# Side-chain replacements in a minibinder against a Tox-PL-2 domain-containing protein

The binder covered a tyrosine-rich surface of a Tox-PL-2 domain-containing protein from Cyanobacteriota, formed by a loop bearing acidic residues and by neighbouring helical segments. The 65-residue minibinder met this surface with two helices. All structures and binding outcomes described here were computed rather than measured.

Target sequence: MIPISIEQIYKLKEIIAKYKNLECVECAQAIQDYLVSQRISGKRLKLYTGSGIGRDSYIYDESVSGDAISINGRHQGIMIIIDGVEMIFDNHHPDGVTRNQWLANLLFYNKLYNGQQFQITEEAF

Starting binder sequence: MRPALKTQKNISDALFAIMARLDKQEKEARNAGDFKRADEIKRKKEVVNLKILTVFFTMKAILEQ

Modelled complex:
């Protein structure tokens, strides 16, 4: 297991800066490709609200102004462990955010109305 | 179900109905090549998104009492 360096974290920030809202898959792929090239292990996290249409297809991020960050009920991020902490990088978090805070910030209708959680798929790399 | 949460559900139902109509209208305008109208509809959708986010923040605040 190779720990990520400060220089490599800086490179992730540069990679992420190239991606816009609604480009989470492309961003996650670019982060994963870089980490694999550096022999750094991690996980691709895929979130699903349970619906690709209707009110539950809209995901909002509390830390991001205004617009939905997803309109198909799905979102992705890359998780790596830094100093024992699960840190998530996605197209809106170039400096990373803890897994717990990332999930807490992401809102969809049924989460708020009925307490439904994301379905989470984890793919190690 | 809390009455304040039910009110937010009713508001959100109306907002998502508006969003669905705007989404259809935007797609129709783009398919017809009327890009000025499509962009005007996109700006209306941005306003609706802010209202939906406000509803979500309100629901969260109610649940955290």

Each design was made by replacement in the parent sequence, meaning the best binder up to that point.

## 1. N49F and F56I

On binder helix 2, N49 hydrogen-bonded to target Y60, and F56 lay against target Y60, L107, F108, Y109 and L112. Together, N49F and F56I were predicted to weaken binding greatly. No reliable complex emerged, and the loss of the hydrogen-bonding amide could not be separated from the loss of the ring.

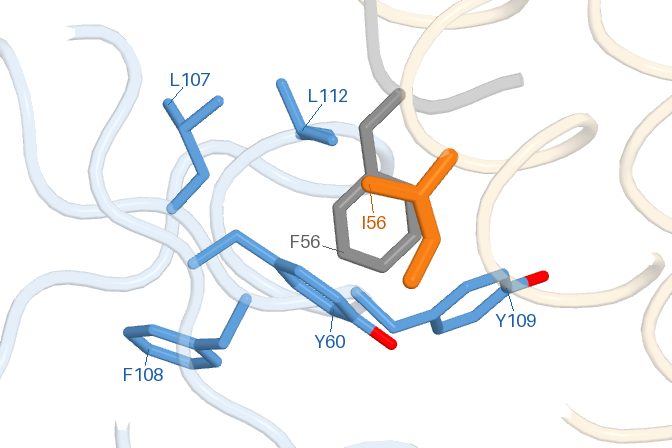
F56I is shown with target Y60, L107, F108, Y109 and L112, with the old side chain gray, the new one orange and target residues blue. Each close-up shows one of several predicted models, with close polar atoms joined by dashes; a bond that most other predictions lack is treated as absent in the text.

## 2. F16D

F16, on binder helix 1, rested against target R55 and Y58. With F16D, predicted binding fell sharply. The binder could not be placed with confidence, suggesting that a carboxylate was no substitute for the ring's packing, even near an arginine.

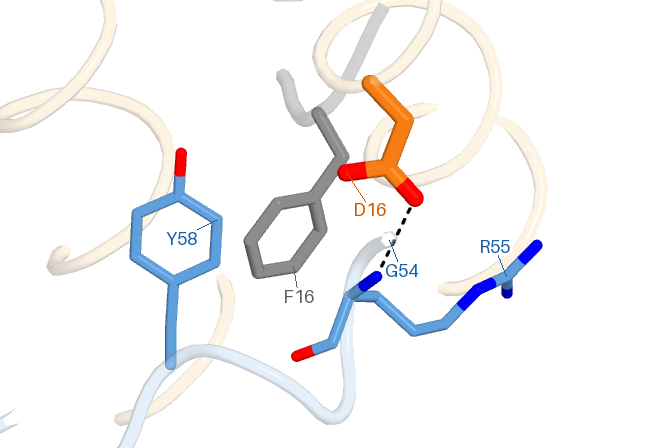
F16D is shown with target G54, R55 and Y58.

## 3. E46S

E46, on binder helix 2, only grazed target D67. Introducing E46S raised predicted binding, and this design became the parent sequence. Binder S46 and N49 formed hydrogen bonds to target D67, and binder D23 to target Y58, while some packing on target G66 and E62 was lost. A small hydroxyl side chain probably suited the acidic loop better than another negative charge.

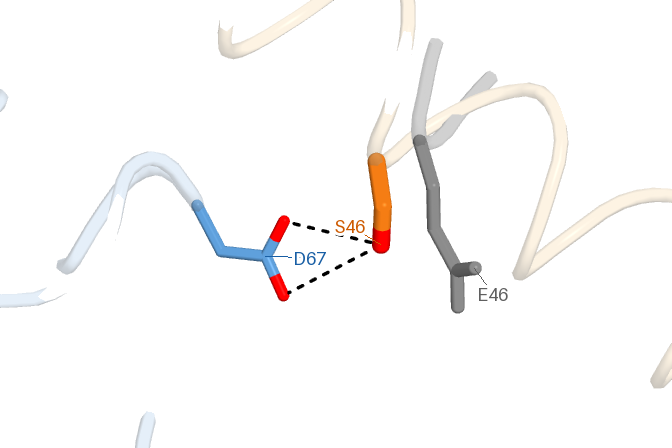
E46S is shown with target D67.

## 4. K9M and D23M

On binder helix 1, K9 touched target Y113 near the like-charged target R55, and D23 hydrogen-bonded to target Y58. The K9M and D23M variant was predicted to bind far less strongly. M9 still met Y113, but M23 only brushed target Y58 and I71. The missing hydrogen bond may have contributed, although neither replacement was tested alone.

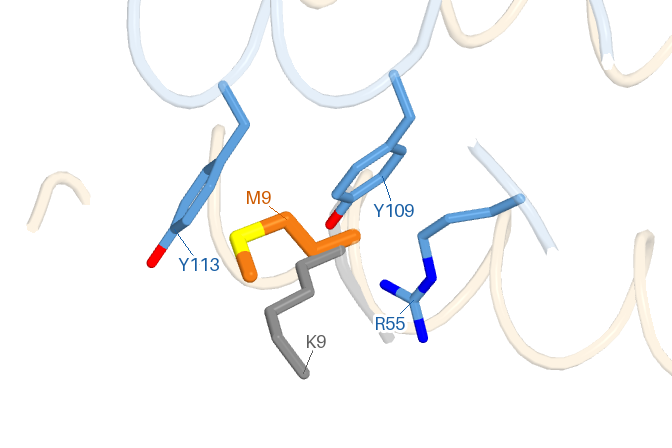
K9M is shown with target R55, Y109 and Y113.

## 5. D23N and V55A

Binder D23 hydrogen-bonded to target Y58, whereas V55 on helix 2 had no lasting target contact. In silico, D23N with V55A raised affinity, and both entered the parent sequence. N23 kept the bond, and A55 lightly touched target Y113. New hydrogen bonds joined binder S12 and Q8 to Y113, the latter through backbone, and binder K9 to target Y109. The smaller alanine may have let helix 1 settle against these tyrosines, but the credit could not be divided.

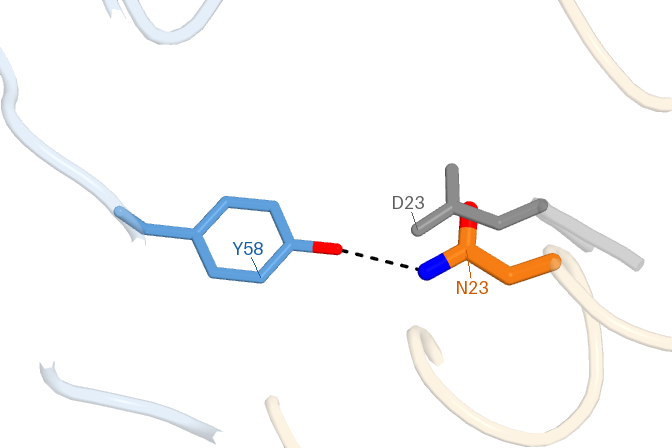
D23N is shown with target Y58.

## 6. F16I

Binder F16 now contacted target Y109 as well as R55 and Y58. Following F16I, the binder was expected to bind much less tightly. No dependable pose was found. As with aspartate, the flat ring was gone, and hydrophobicity alone apparently could not replace it.

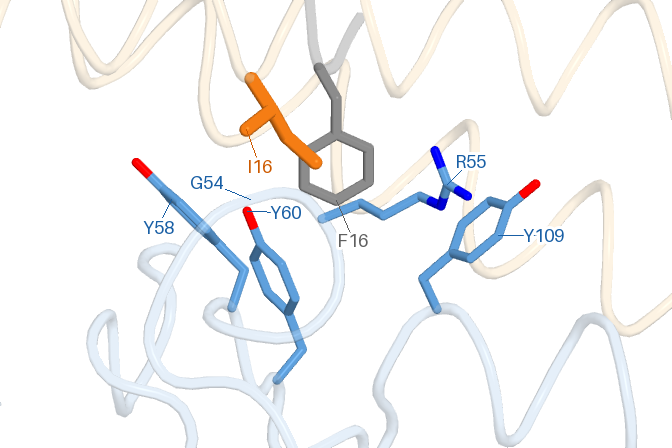
F16I is shown with target R55, Y58, Y60 and Y109.

## 7. Q8V and K9I

On binder helix 1, Q8 had a backbone hydrogen bond with target Y113, while K9 lay against target Y109 and Y113 and hydrogen-bonded to Y109. Q8V and K9I in the binder greatly weakened modelled binding. V8 made no stable contact, I9 retained only Y113, and binder S12 and D13 lost their hydrogen bonds to the tyrosines. The branched, nonpolar pair probably disrupted this polar network.

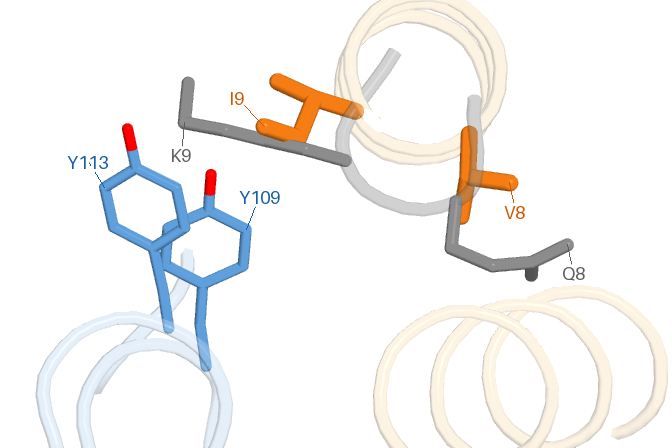
Q8V and K9I are shown with target Y109 and Y113.

## 8. I52Y

I52, on binder helix 2, sat against target Y60. With I52Y, computed binding dropped steeply. The modelled complex was too uncertain to give contacts, but tyrosine may have been too large for the space beside Y60.

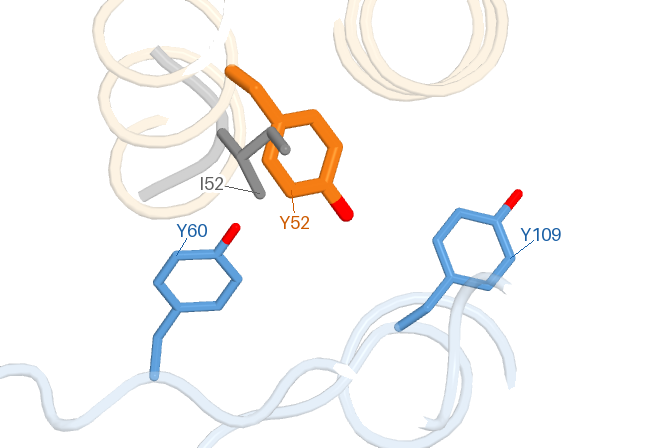
I52Y is shown with target Y60 and Y109.

## 9. L53I and A55L

On binder helix 2, L53 leaned on target Y60, and A55 just reached target Y113. Introducing L53I and A55L lowered predicted binding. I53 still met Y60, L55 had no persistent contact, and the hydrogen bonds gained in design 5 disappeared. That reversal suggested that binder position 55 needed to be small, although L53I may also have mattered.

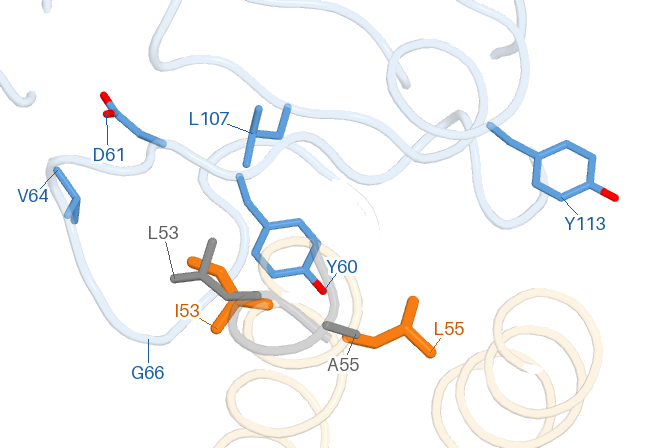
L53I and A55L are shown with target residues including Y60, L107 and Y113.

## 10. F56W

Binder F56 nestled among target Y60, L107, F108, Y109, L112 and Y113. The F56W variant was predicted to bind much less strongly. W56 kept these partners except Y113, while binder S12, F16 and K60 lost packing against target Y113, Y109 and L112, respectively. The larger ring probably displaced its neighbours from a site that phenylalanine already filled.

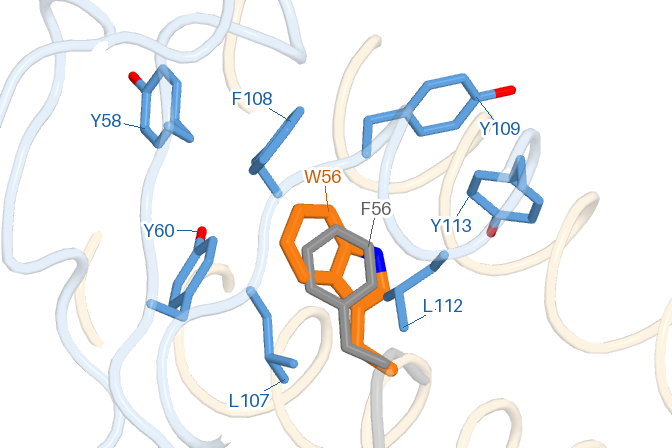
F56W is shown with target Y60, L107, F108, Y109, L112 and Y113.

## 11. N49H

Binder N49 hydrogen-bonded to target Y60 and touched both Y60 and D67. In silico, N49H left affinity about the same, and the parent sequence was retained. H49 preserved these contacts and also reached target Y58, so histidine seemed to fill the same polar role.

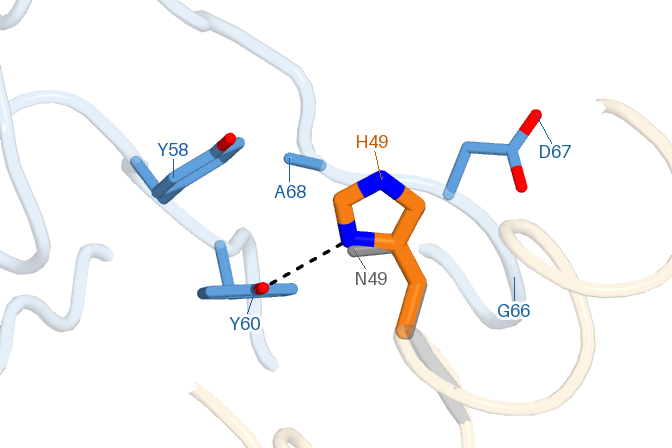
N49H is shown with target Y58, Y60 and D67.

## 12. M59A

M59, on binder helix 2, lay against target L112 and Y113. Following M59A, the binder was expected to bind far more tightly, and it became the parent sequence. A59 kept both contacts, and binder L5 and Q8 gained packing on Y113. Binder K9 no longer sat close to target R55, and binder K60 left L112. Trimming the methionine probably made room for Y113 to fit against helix 1.

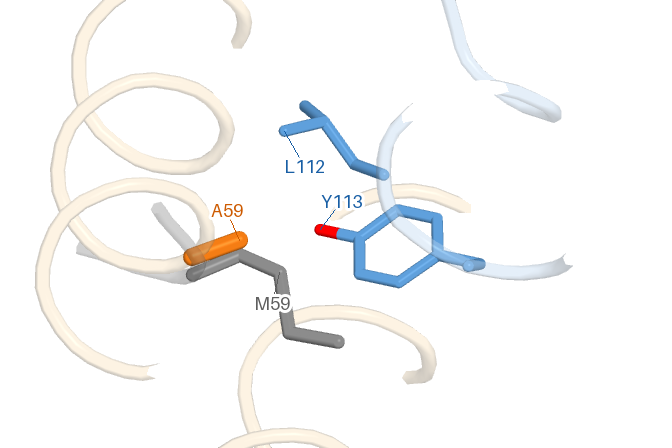
M59A is shown with target L112 and Y113.

## 13. F57H

F57, on binder helix 2, touched target E62. F57H in the binder left predicted binding essentially as it was and was not carried forward. H57 hydrogen-bonded to E62, apparently an even exchange for the lost packing.

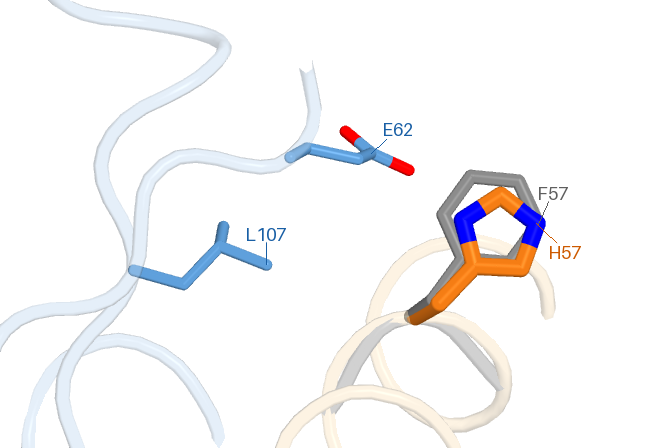
F57H is shown with target E62 and L107.

## 14. D13E

D13, on binder helix 1, formed a salt bridge with target R55 and both touched and hydrogen-bonded to target Y109. With D13E, modelled binding held about steady, and the parent sequence kept aspartate. E13 maintained the Y109 contacts, but the salt bridge and binder K9's hydrogen bond to Y109 were lost. The contacts did not explain why this cost so little.

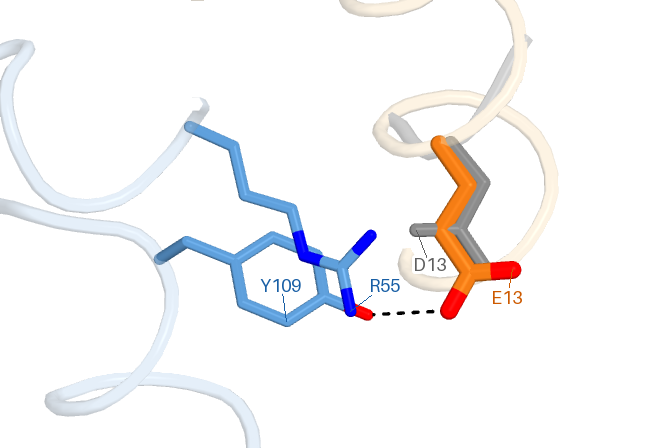
D13E is shown with target R55 and Y109.

## 15. K9I and N49W

Binder K9 hydrogen-bonded to target Y109 and touched Y109 and Y113, while binder N49 hydrogen-bonded to target Y60 and D67. Introducing K9I and N49W lowered computed binding. I9 kept only Y113. W49 spread over target Y58, Y60, D67 and A68 and bonded to the target G66 backbone, but the asparagine's hydrogen bonds were lost, as was that of binder S46 to D67. The added packing seemingly did not offset the polar losses, though neither replacement was isolated.

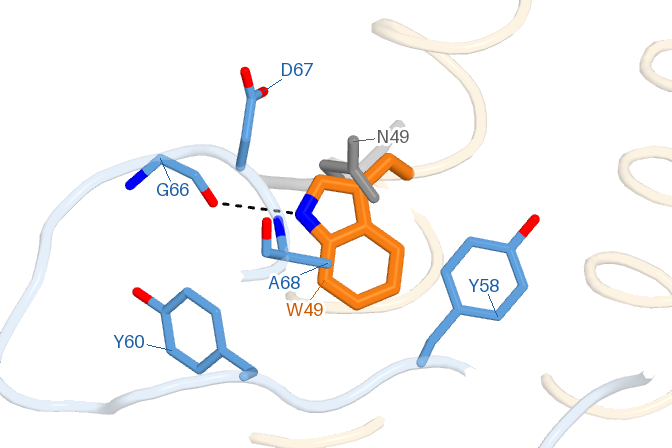
N49W is shown with target Y58, Y60, G66, D67 and A68.

## 16. S12R

S12, on binder helix 1, sat against target Y109 and Y113 and hydrogen-bonded to the latter. The S12R variant was predicted to bind far more weakly. No trustworthy complex was obtained, possibly because arginine could not fit the space serine had occupied.

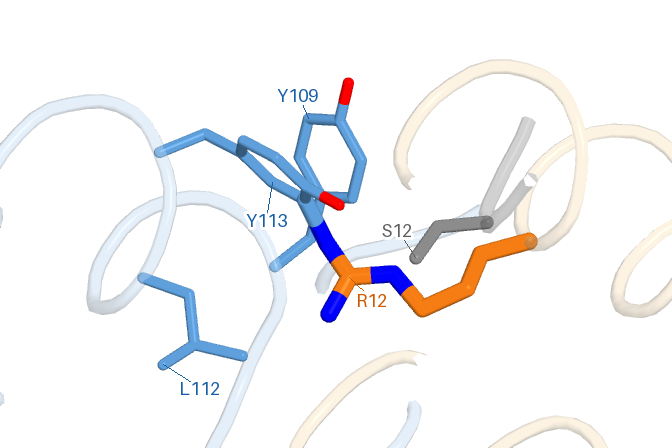
S12R is shown with target Y109, L112 and Y113.

## 17. N49D

Binder N49 touched and hydrogen-bonded to target Y60 and D67. In silico, N49D scarcely altered affinity, and it was not adopted. D49 kept the Y60 bond and exchanged the D67 bond for one to the target A68 backbone, which may have balanced the repulsion from nearby D67.

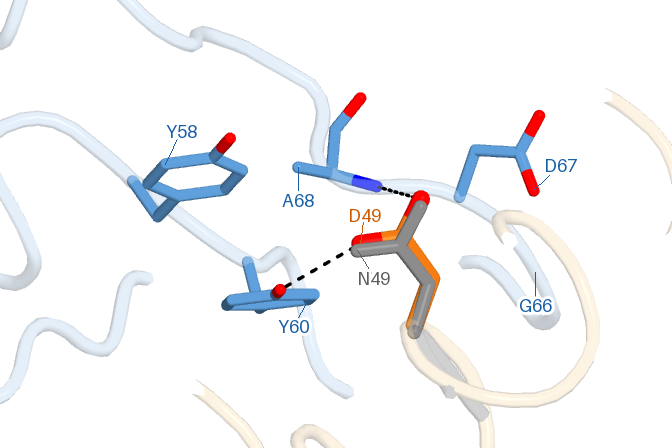
N49D is shown with target Y60, D67 and A68.

## What the target wants from a binder

The best design carried D23N, E46S, V55A and M59A and was predicted to bind far better than the starting sequence, with a confidently modelled interface.

Final binder sequence: MRPALKTQKNISDALFAIMARLNKQEKEARNAGDFKRADEIKRKKSVVNLKILTAFFTAKAILEQ

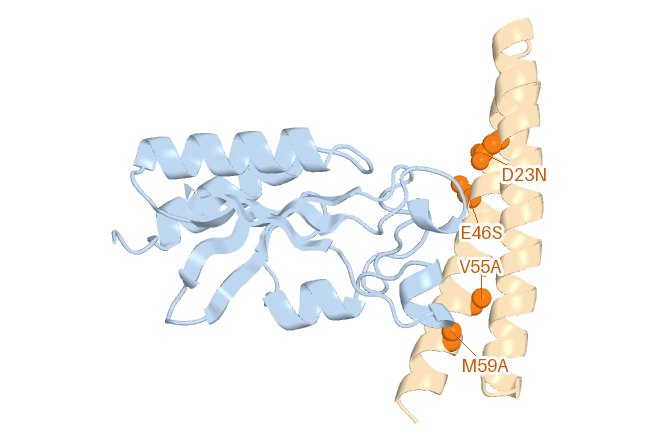
The final complex is shown with the target pale blue, the binder pale orange and side chains that differ from the start as orange spheres.

The predictions favored a core of binder F16 against target R55, Y58 and Y109, binder F56 among target Y60, L107, F108, Y109, L112 and Y113, and aliphatic binder I52 and L53 on Y60. Around target Y109 and Y113, they favored alanine at binder position 59 and probably 55, a small S12, and polar Q8 and K9, though those last residues were changed only in paired replacements. Along the target loop, they favored binder S46 facing D67 and hydrogen-bonding side chains at binder positions 23 and 49 facing Y58 and Y60.

The modelled binder tolerated histidine or aspartate at 49, histidine at 57 and glutamate at 13. The predictions argued against removing the ring at 16, adding bulk at 12, 52, 56 or 59, placing glutamate at 46, and trading the hydrogen-bonding residues for hydrophobic ones.